Fitting a minibinder to an FMN-binding protein

How does a helical protein grip a surface made largely of loops? This site on an FMN-binding protein from Paraclostridium mixes nonpolar side chains, charged lysines and exposed backbone, so a binder must bury the greasy parts while replacing the hydrogen bonds that water provides. Every structure and outcome here is a computed prediction, untested by experiment.

Target: MKNLVGKAKELKIKKIDTSYFSHLDDGIYEGEYTINPVSVKVSLEIKESKIRNIKIISHDKGLGGKAEKITADVIDAQSLDVDVVSGATVSSKCILKSIENALIK

Starting binder, 89 residues: SIEERIEETRKEVISQLKNGEISYEEAGDIVEEGALQSILEIRKELEKKLGEPLDTTEDIIKAYPEAKKYLDRFQDILDEIDELKAQNN

Folding the sequences together gives this model.
């Protein structure tokens, strides 16, 4: 049996926060990530060195719908260093990695 | 069968939780993994029978509605774990 949850837990998410955001131009940033069968695409609005909005463009999930609250957690914290949602680890990591990928290109 | 796997997962996870043998996080991990592997198995069998790819979970459910029932049962187990966790906080 493959351990998809274990692989997701090993995925490192950079602890990006406002010190990094201050180097970003205002605008829309897009990112995506997949840990099959879960796939996430996001769109971020950066304005005045803050994440103002995160839209989940698509989230193909098995059980992971509860993980979508992570977008609010990231905005509240202004950081990618937020907790995963228990029982939705793969979706949590895909959402966070999609956000990371949008910001670090 | 997938239904037998679901019930075996529920029984073992809930028993191990109540006996203190695994944490709530470990219980959630086991159930999540079972659900993801079940979707991958269903997709593989459906693509073999249909001769075409099924790219999304939504497509899988459209082709085989029983898959949604299985996912709902896995979610029921996760909800049961959450209820047990809340009772012990």

Each mutant is compared with the parent sequence, the best design up to that point. All mutations are in the binder, and target residues are always identified as such.

1. Q: What happens with p.Glu8Asp, p.Glu32Asp and p.Leu78Tyr? Glu8 is off the interface. Glu32 touches target Val5 and hydrogen-bonds to the backbone of target Ala88, Thr89 and Val90, while Leu78 rests against target Leu63 and Gly87. A: Predicted affinity rises, and this becomes the parent sequence. The shorter Asp32 bonds to the backbone of target Leu63, and Tyr78 bonds to target Lys66 and the Gly87 backbone. Binder Asp29 trades its salt bridge with target Lys9 for the target's Ala88 backbone. This rearrangement may satisfy more backbone groups, though no mutation can be credited alone.

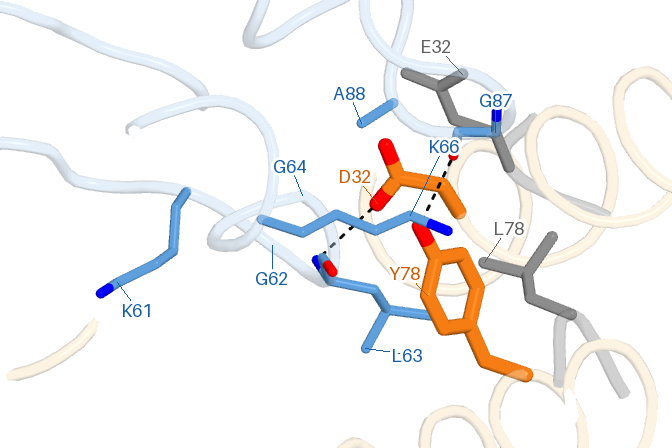
The sites of p.Glu32Asp and p.Leu78Tyr, with old side chains in gray, new ones in orange and target residues, including Leu63, Lys66 and Gly87, in blue. These views use one predicted model apiece and draw its polar contacts as dashes; a bond that most other predictions lack is treated as absent in the text.

2. Q: How do p.Arg10His, p.Asp76Ala and p.Asp82Glu fare? Of the three original residues, only Asp82 reaches the target, grazing its Lys66. A: The mutant ranks worse. Glu82 finds no lasting partner, and binder Asp29 leaves the target's Ala88 backbone for Lys9. That reversal may matter, but its cause is unclear.

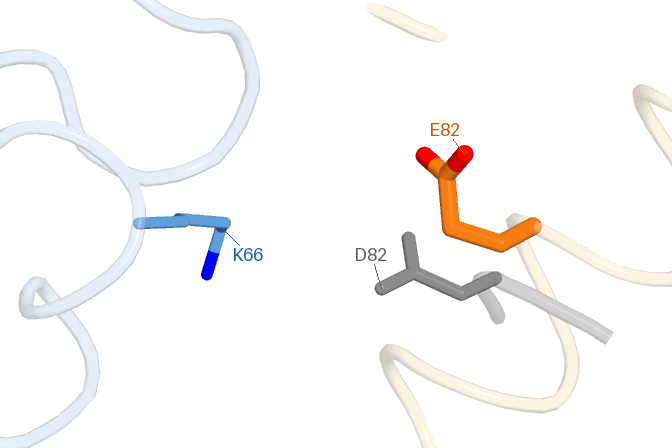
The p.Asp82Glu mutation beside target Lys66.

3. Q: What about p.Lys11Ala, p.Gln16Lys and p.Tyr64Asp, at positions with no stable target contact? A: Predicted affinity falls sharply. The replacements stay off the interface, yet binder Asp29 again swaps target Ala88 for Lys9. An indirect effect on the binder's fold is possible, but the contacts cannot establish it.

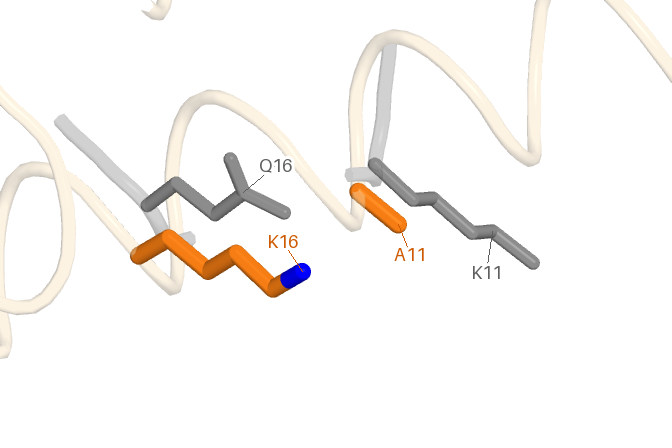
The sites of p.Lys11Ala and p.Gln16Lys, with no target residue near enough to show.

4. Q: What follows from p.Glu25Arg, p.Gln37Leu and p.Leu40Ala? Glu25 lies against target Ser86, Gln37 brushes target Leu4, and Leu40 covers target Asn36 and Pro37. A: Predicted affinity is much lower. Arg25 keeps its partner and Leu37 meets target Leu4 and Pro37, but Ala40 no longer reaches target Asn36. Binder Glu33 also loses its bond to the target's Val5 backbone. The added nonpolar contact seems not to repay these losses.

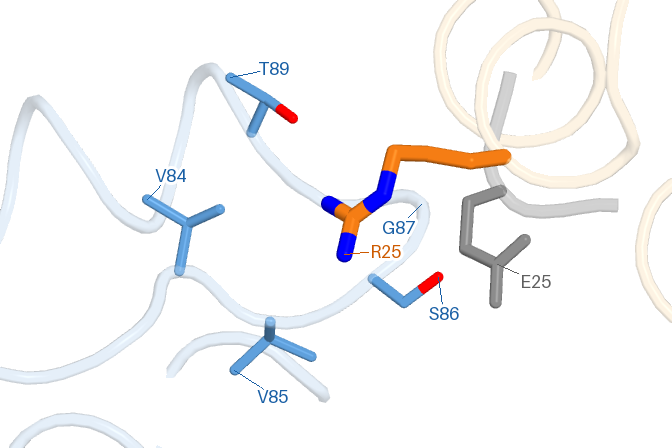
The p.Glu25Arg mutation near target Ser86, Gly87 and Thr89.

5. Q: Where do p.Gly28Tyr, p.Gln37Trp and p.Tyr78Ile lead? Gly28 and Gln37 lightly touch target Gly87 and Leu4, respectively. Tyr78 sits against target Leu63 and Lys66, bonding to the latter and to the Gly87 backbone. A: The mutant ranks far worse, with no reliable binding pose. The new rings may crowd the interface, and isoleucine lacks tyrosine's hydrogen-bonding hydroxyl.

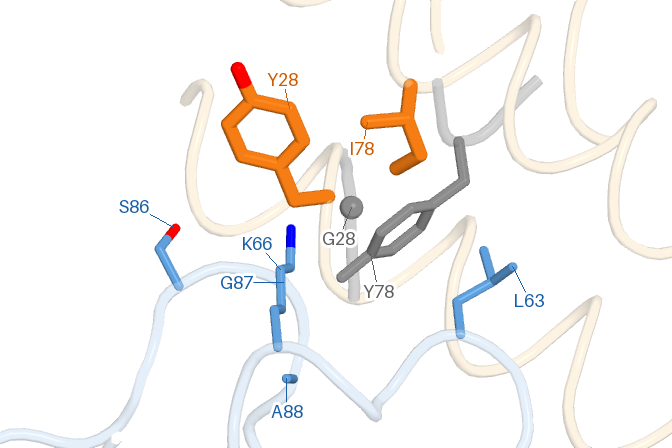
The sites of p.Tyr78Ile and p.Gly28Tyr, with target Leu63, Lys66 and Gly87.

6. Q: What do p.Glu33Gln, p.Leu36Thr and p.Tyr78Ile do together? Glu33 bonds to the backbone of target Leu4 and Val5, Leu36 nestles among target Leu4, Pro37, Val38 and Val90, and Tyr78 spans target Leu63, Lys66 and Gly87. A: Predicted affinity decreases steeply, and the complex cannot be modelled with confidence. Neutral glutamine probably holds backbone NH groups less well than a carboxylate, while small, polar threonine would leave the nonpolar patch underfilled.

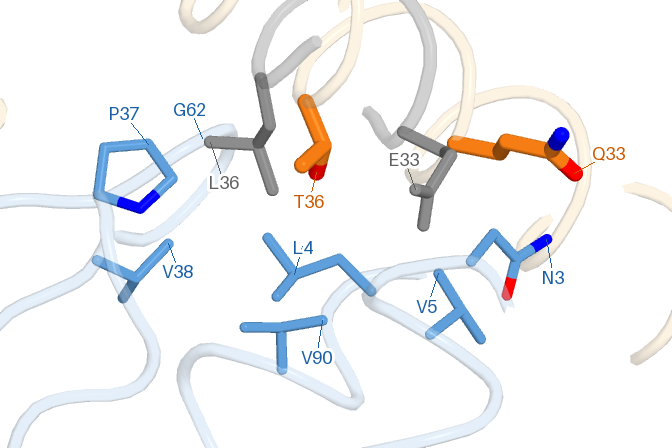
The p.Leu36Thr and p.Glu33Gln mutations facing target Leu4, Val5, Pro37 and Val90.

7. Q: How does the design respond to p.Asp55Pro, p.Glu83Arg and p.Lys85Ala? Asp55, in a loop, skims target Asp60, and the others make no contact. A: Predicted affinity is higher, so all three are carried forward. Pro55 also just skims target Asp60, the other two remain clear, and binder Tyr78 loses its hydrogen bond to target Lys66. No new contact explains the gain. Proline might stiffen the loop or relieve repulsion between the aspartates.

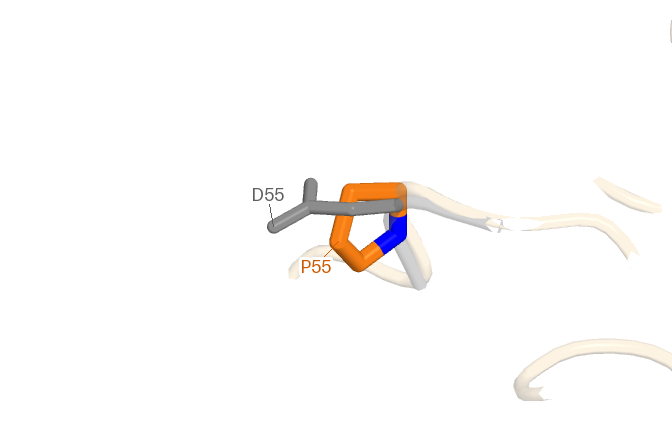
The site of p.Asp55Pro, with no target residue in drawing range.

8. Q: What is the effect of p.Arg10His, p.Ile42Val and p.Glu58Lys, none of whose original residues holds the target? A: Predicted affinity is essentially unchanged, and the parent sequence stays. The new residues form no contacts either. These positions appear tolerant, although opposing effects could be cancelling.

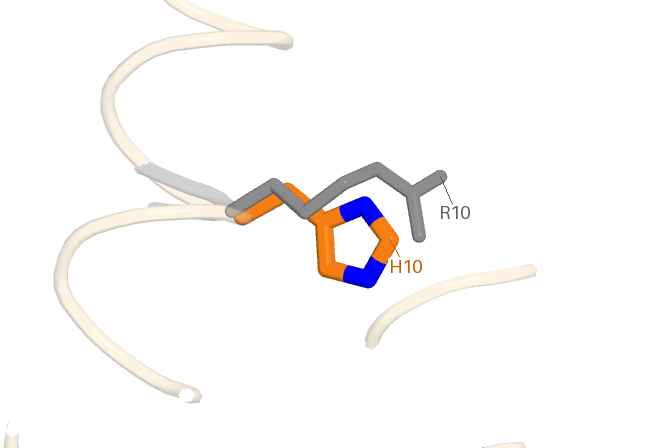
The site of p.Arg10His, with no target residue close enough to draw.

9. Q: What comes of p.Asp29Gly, p.Glu33Arg and p.Tyr78Phe? Asp29 now bonds to the backbone of target Ala88 and Thr89 and to the Thr89 side chain. Glu33 holds the backbone of target Leu4 and Val5, and Tyr78 that of target Gly87. A: Predicted affinity falls heavily, and no dependable pose emerges. Each mutation removes oxygen atoms that bond to the target's backbone, a plausible combined cause.

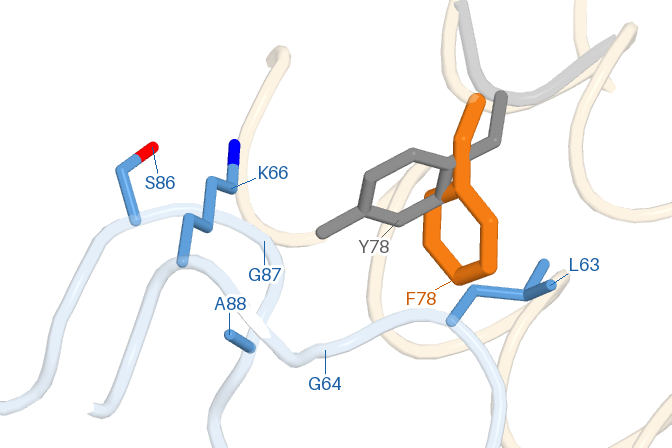
The p.Tyr78Phe mutation, overlaid on the parent's pose, near target Leu63, Lys66 and Gly87.

10. Q: What happens with p.Asp32Glu, p.Arg43Gly and p.Pro55Ala? Asp32 bonds to the backbone of target Leu63, Arg43 bonds to target Asn36, and Pro55 is at the fringe of target Asp60. A: This mutant ranks much worse. Glu32 returns to the target's Ala88–Val90 backbone, and binder Asp29 retreats to target Lys9. Gly43 loses contact, while Ala55 grazes target Asn36 and Pro37. The longer acid seems to displace Asp29, though losing the arginine could also be costly.

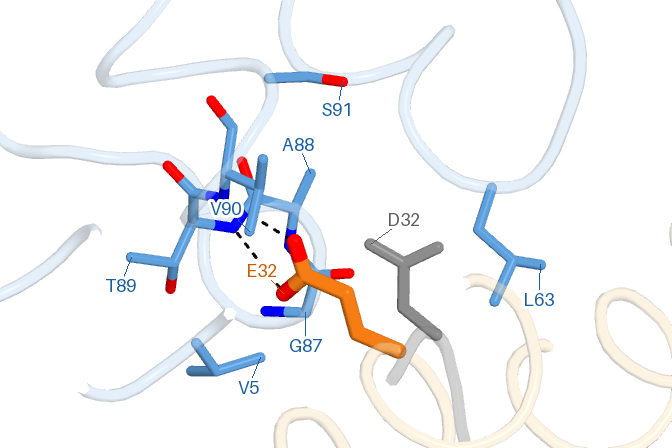
The p.Asp32Glu mutation among target Leu63, Ala88, Thr89 and Val90.

11. Q: How do p.Ala35Gly, p.Leu40Phe and p.Arg43Phe compare with the parent sequence? Ala35 touches target Leu63, Leu40 lies over target Asn36 and Pro37, and Arg43 bonds to that asparagine. A: Predicted affinity is far lower, and the binder's placement is uncertain. Glycine may loosen the helix, and the phenylalanines add bulk without replacing arginine's hydrogen bond.

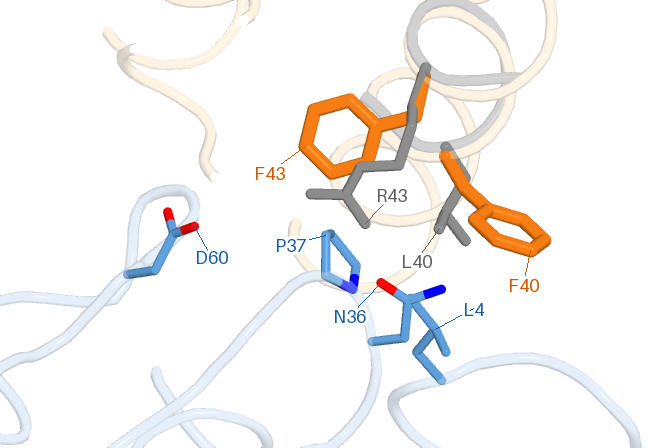
The p.Leu40Phe and p.Arg43Phe mutations, overlaid on the parent's pose, by target Asn36 and Pro37.

12. Q: What results from p.Glu25Gln, p.Glu33Phe and p.Arg43Val? Glu25 meets target Ser86, Glu33 bonds to the backbone of target Leu4 and Val5, and Arg43 bonds to target Asn36. A: A large decrease in predicted affinity follows, without a trustworthy pose. Phenylalanine might seem suited to leucine and valine neighbors, but it cannot satisfy their backbone NH groups. Val43 likewise offers no side-chain hydrogen bond.

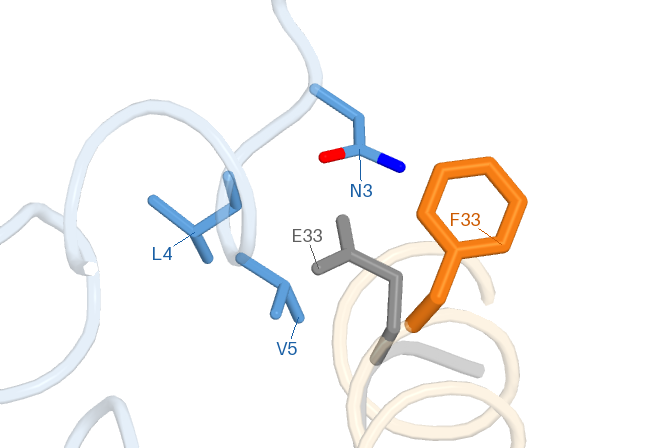
The p.Glu33Phe mutation next to target Asn3, Leu4 and Val5.

13. Q: What about p.Asp29Tyr, p.Asp32Asn and p.Gln75Lys? Asp29 holds target Ala88 and Thr89, while Asp32 and Gln75 both contact target Leu63. A: The mutant ranks far below the parent sequence, and its docking is unresolved. Tyrosine is probably too large for the aspartate's niche, and neutralizing both acids while adding lysine may weaken attraction to the site.

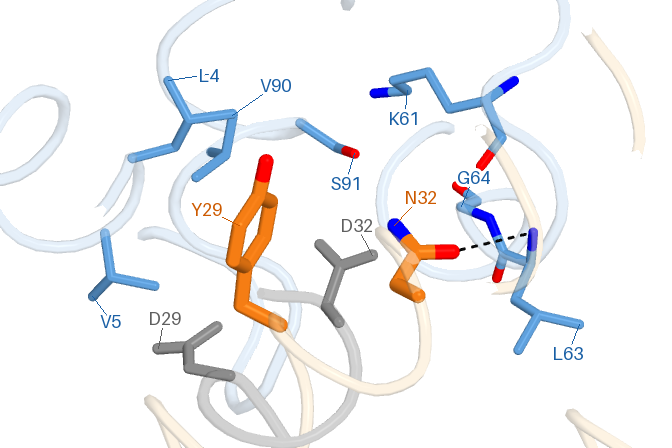
The sites of p.Asp29Tyr and p.Asp32Asn, with target Val5, Leu63 and Val90.

14. Q: What changes with p.Glu33Arg, p.Thr56Val and p.Phe74Gln? Glu33 engages target Asn3, Leu4 and Val5, Thr56 brushes target Asp60, and Phe74 leans on target Leu63. A: Predicted affinity decreases greatly. The binder shifts, putting Arg33 against target Met1, Lys2 and Val5 without the backbone bonds. Val56 meets target Thr34 and Asn36, and Gln74 only grazes target Gly62. Losing a polar anchor and a nonpolar one together probably lets the binder slide.

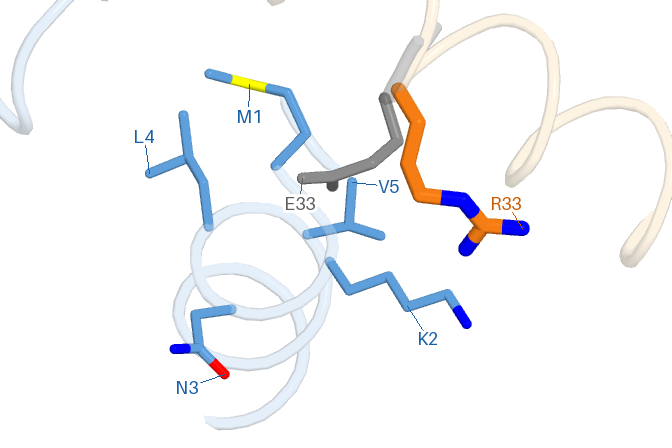
The p.Glu33Arg mutation alongside target Met1 through Val5.

15. Q: How do p.Asp29Thr, p.Thr56Lys and p.Thr57His turn out? Asp29 bonds to target Ala88 and Thr89. Thr56 is marginally in contact with target Asp60, which Thr57 holds through both backbone and side chain. A: Predicted affinity falls a long way, and no convincing pose is found. Threonine cannot reproduce a carboxylate's charge, and histidine may not fit where the small hydroxyl of Thr57 does.

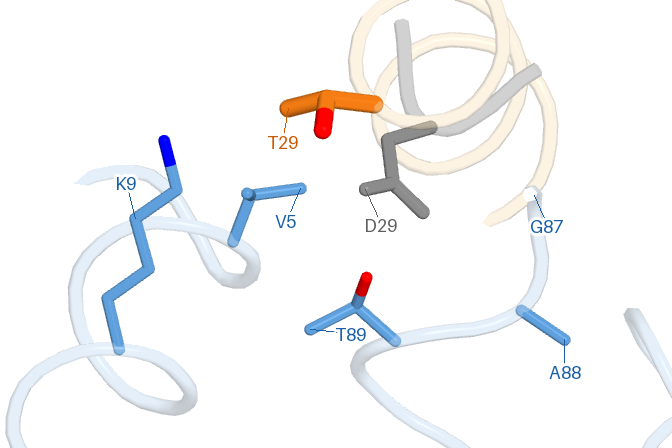
The p.Asp29Thr mutation near target Val5, Ala88 and Thr89.

16. Q: What do p.Asp32Glu, p.Pro55Lys and p.Tyr78Leu bring? Asp32 and Tyr78 bond to the backbone of target Leu63 and Gly87, respectively, and Pro55 skims target Asp60. A: Predicted affinity is markedly lower. Lys55 stays peripheral, Leu78 touches only target Gly87, and Glu32 again takes the target's Ala88 backbone from Asp29. Salt bridges form from binder Glu25 and Asp29 to target Lys9, and from Asp79 to target Lys66. These apparently do not compensate, perhaps because water competes for exposed charges.

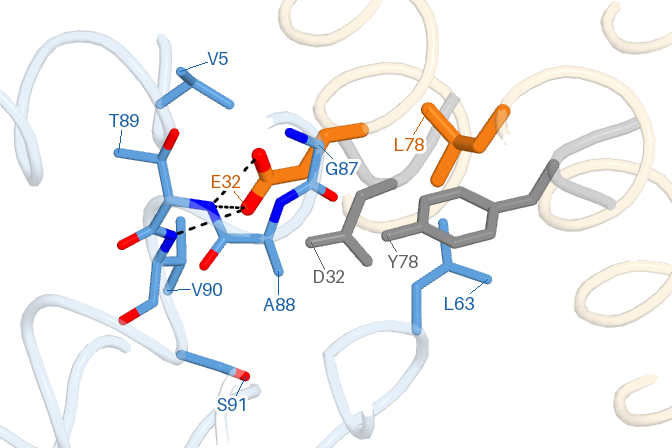
The sites of p.Asp32Glu and p.Tyr78Leu, with target Leu63 and Gly87 through Val90.

17. Q: What is the outcome of p.Asp29Val, p.Gln37Glu and p.Asp82Phe? Asp29 bonds to target Ala88 and Thr89, Gln37 brushes target Leu4, and Asp82 now forms a salt bridge with target Lys66. A: The design ranks much worse, and its pose is unreliable. Nonpolar replacements for the two aspartates would leave their polar partners unsatisfied, which likely contributes.

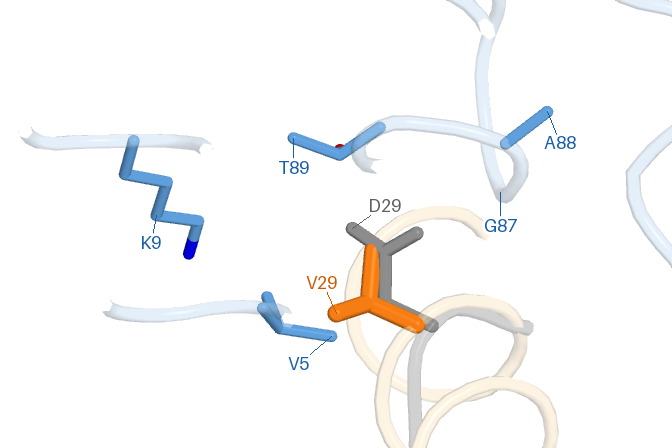
The p.Asp29Val mutation, overlaid on the parent's pose, near target Val5, Ala88 and Thr89.

18. Q: What happens with p.Glu4Lys, p.Ile14Met and p.Ile42Val, all at positions without lasting target contact? A: Predicted affinity increases, making this the parent sequence. The new residues do not engage the target, so contacts offer no explanation. The binder's own packing or charge balance may be responsible. Val42 also appears in mutant 8, which brings no gain.

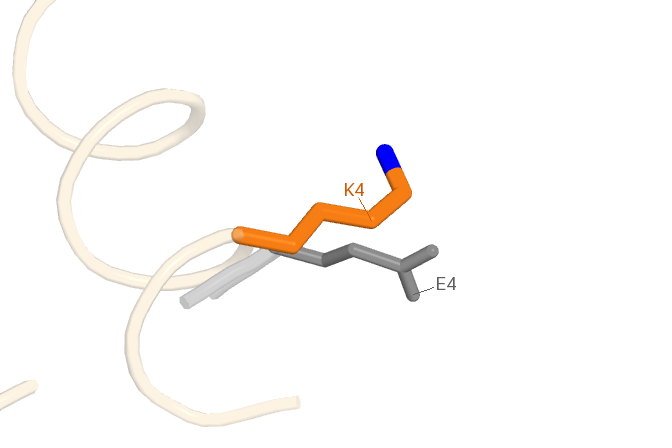
The site of p.Glu4Lys, with no target residue near enough to appear.

19. Q: Where do p.Leu40Ile, p.Ile77Leu and p.Tyr78Leu leave the design? Leu40 covers target Asn36 and Pro37, Ile77 has no target partner, and Tyr78 spans target Leu63, Lys66 and Gly87. A: Predicted affinity is lower. Ile40 keeps only target Pro37, Leu77 stays clear, and Leu78 keeps only target Leu63. Binder Asp29 slips from target Ala88 to Lys9 even with Asp32 present, suggesting that Tyr78 or Leu40 helps seat it.

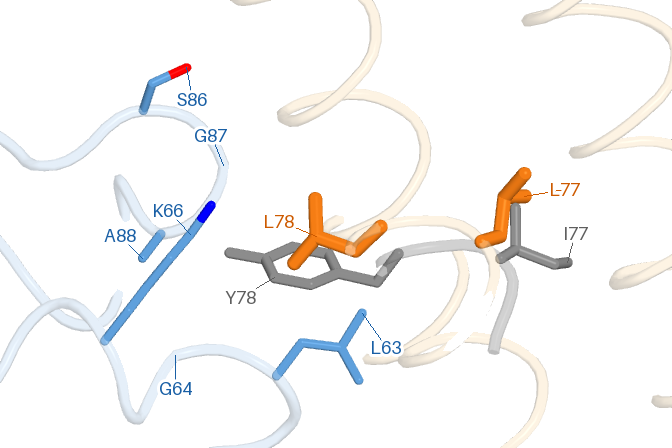
The sites of p.Tyr78Leu and p.Ile77Leu, with target Leu63, Lys66 and Gly87.

The best design is mutant 18, which also carries the mutations of mutants 1 and 7. Its predicted affinity is far higher than the starting binder's, and its interface is modelled with confidence.

Final binder: SIEKRIEDTRKEVMSQLKNGEISYEEAGDIVDEGALQSILEVRKELEKKLGEPLPTTEDIIKAYPEAKKYLDRFQDIYDEIDRLAAQNN

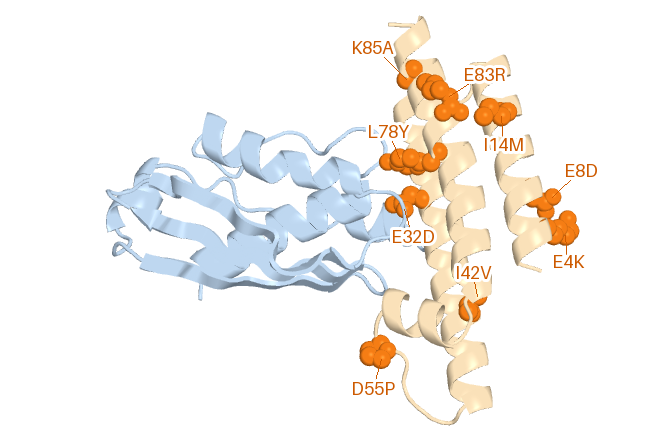
The whole final complex, with the target in pale blue, the binder in pale orange and side chains that differ from the start as orange spheres.

What does this target want? Because mutations come in groups, the lessons for single positions are inferences. The predictions favor acids on the binder's second helix that meet exposed target backbone: Asp29 at Ala88 and Thr89, Asp32 at Leu63, and Glu33 at Leu4 and Val5. Length appears to matter, since glutamate at position 32 takes the site that Asp29 otherwise uses.

They also favor nonpolar support. Binder Leu36, Ile39 and Leu40 cover target Pro37 and its neighbors, while binder Ala35 and Phe74 pack against target Leu63. Tyr78 supplies both a ring for that leucine and a hydroxyl for the target's Gly87 backbone. Around the rim, binder Arg43, Thr57 and Asp82 provide polar partners for target Asn36, Asp60 and Lys66, respectively.

The predictions argue against removing or reversing the central negative charges, shrinking the nonpolar anchors, crowding positions 28, 37 and 40 with rings, or trading backbone hydrogen bonds for salt bridges to target Lys9. Positions away from the interface also deserve care, since changes there can move predicted affinity in either direction.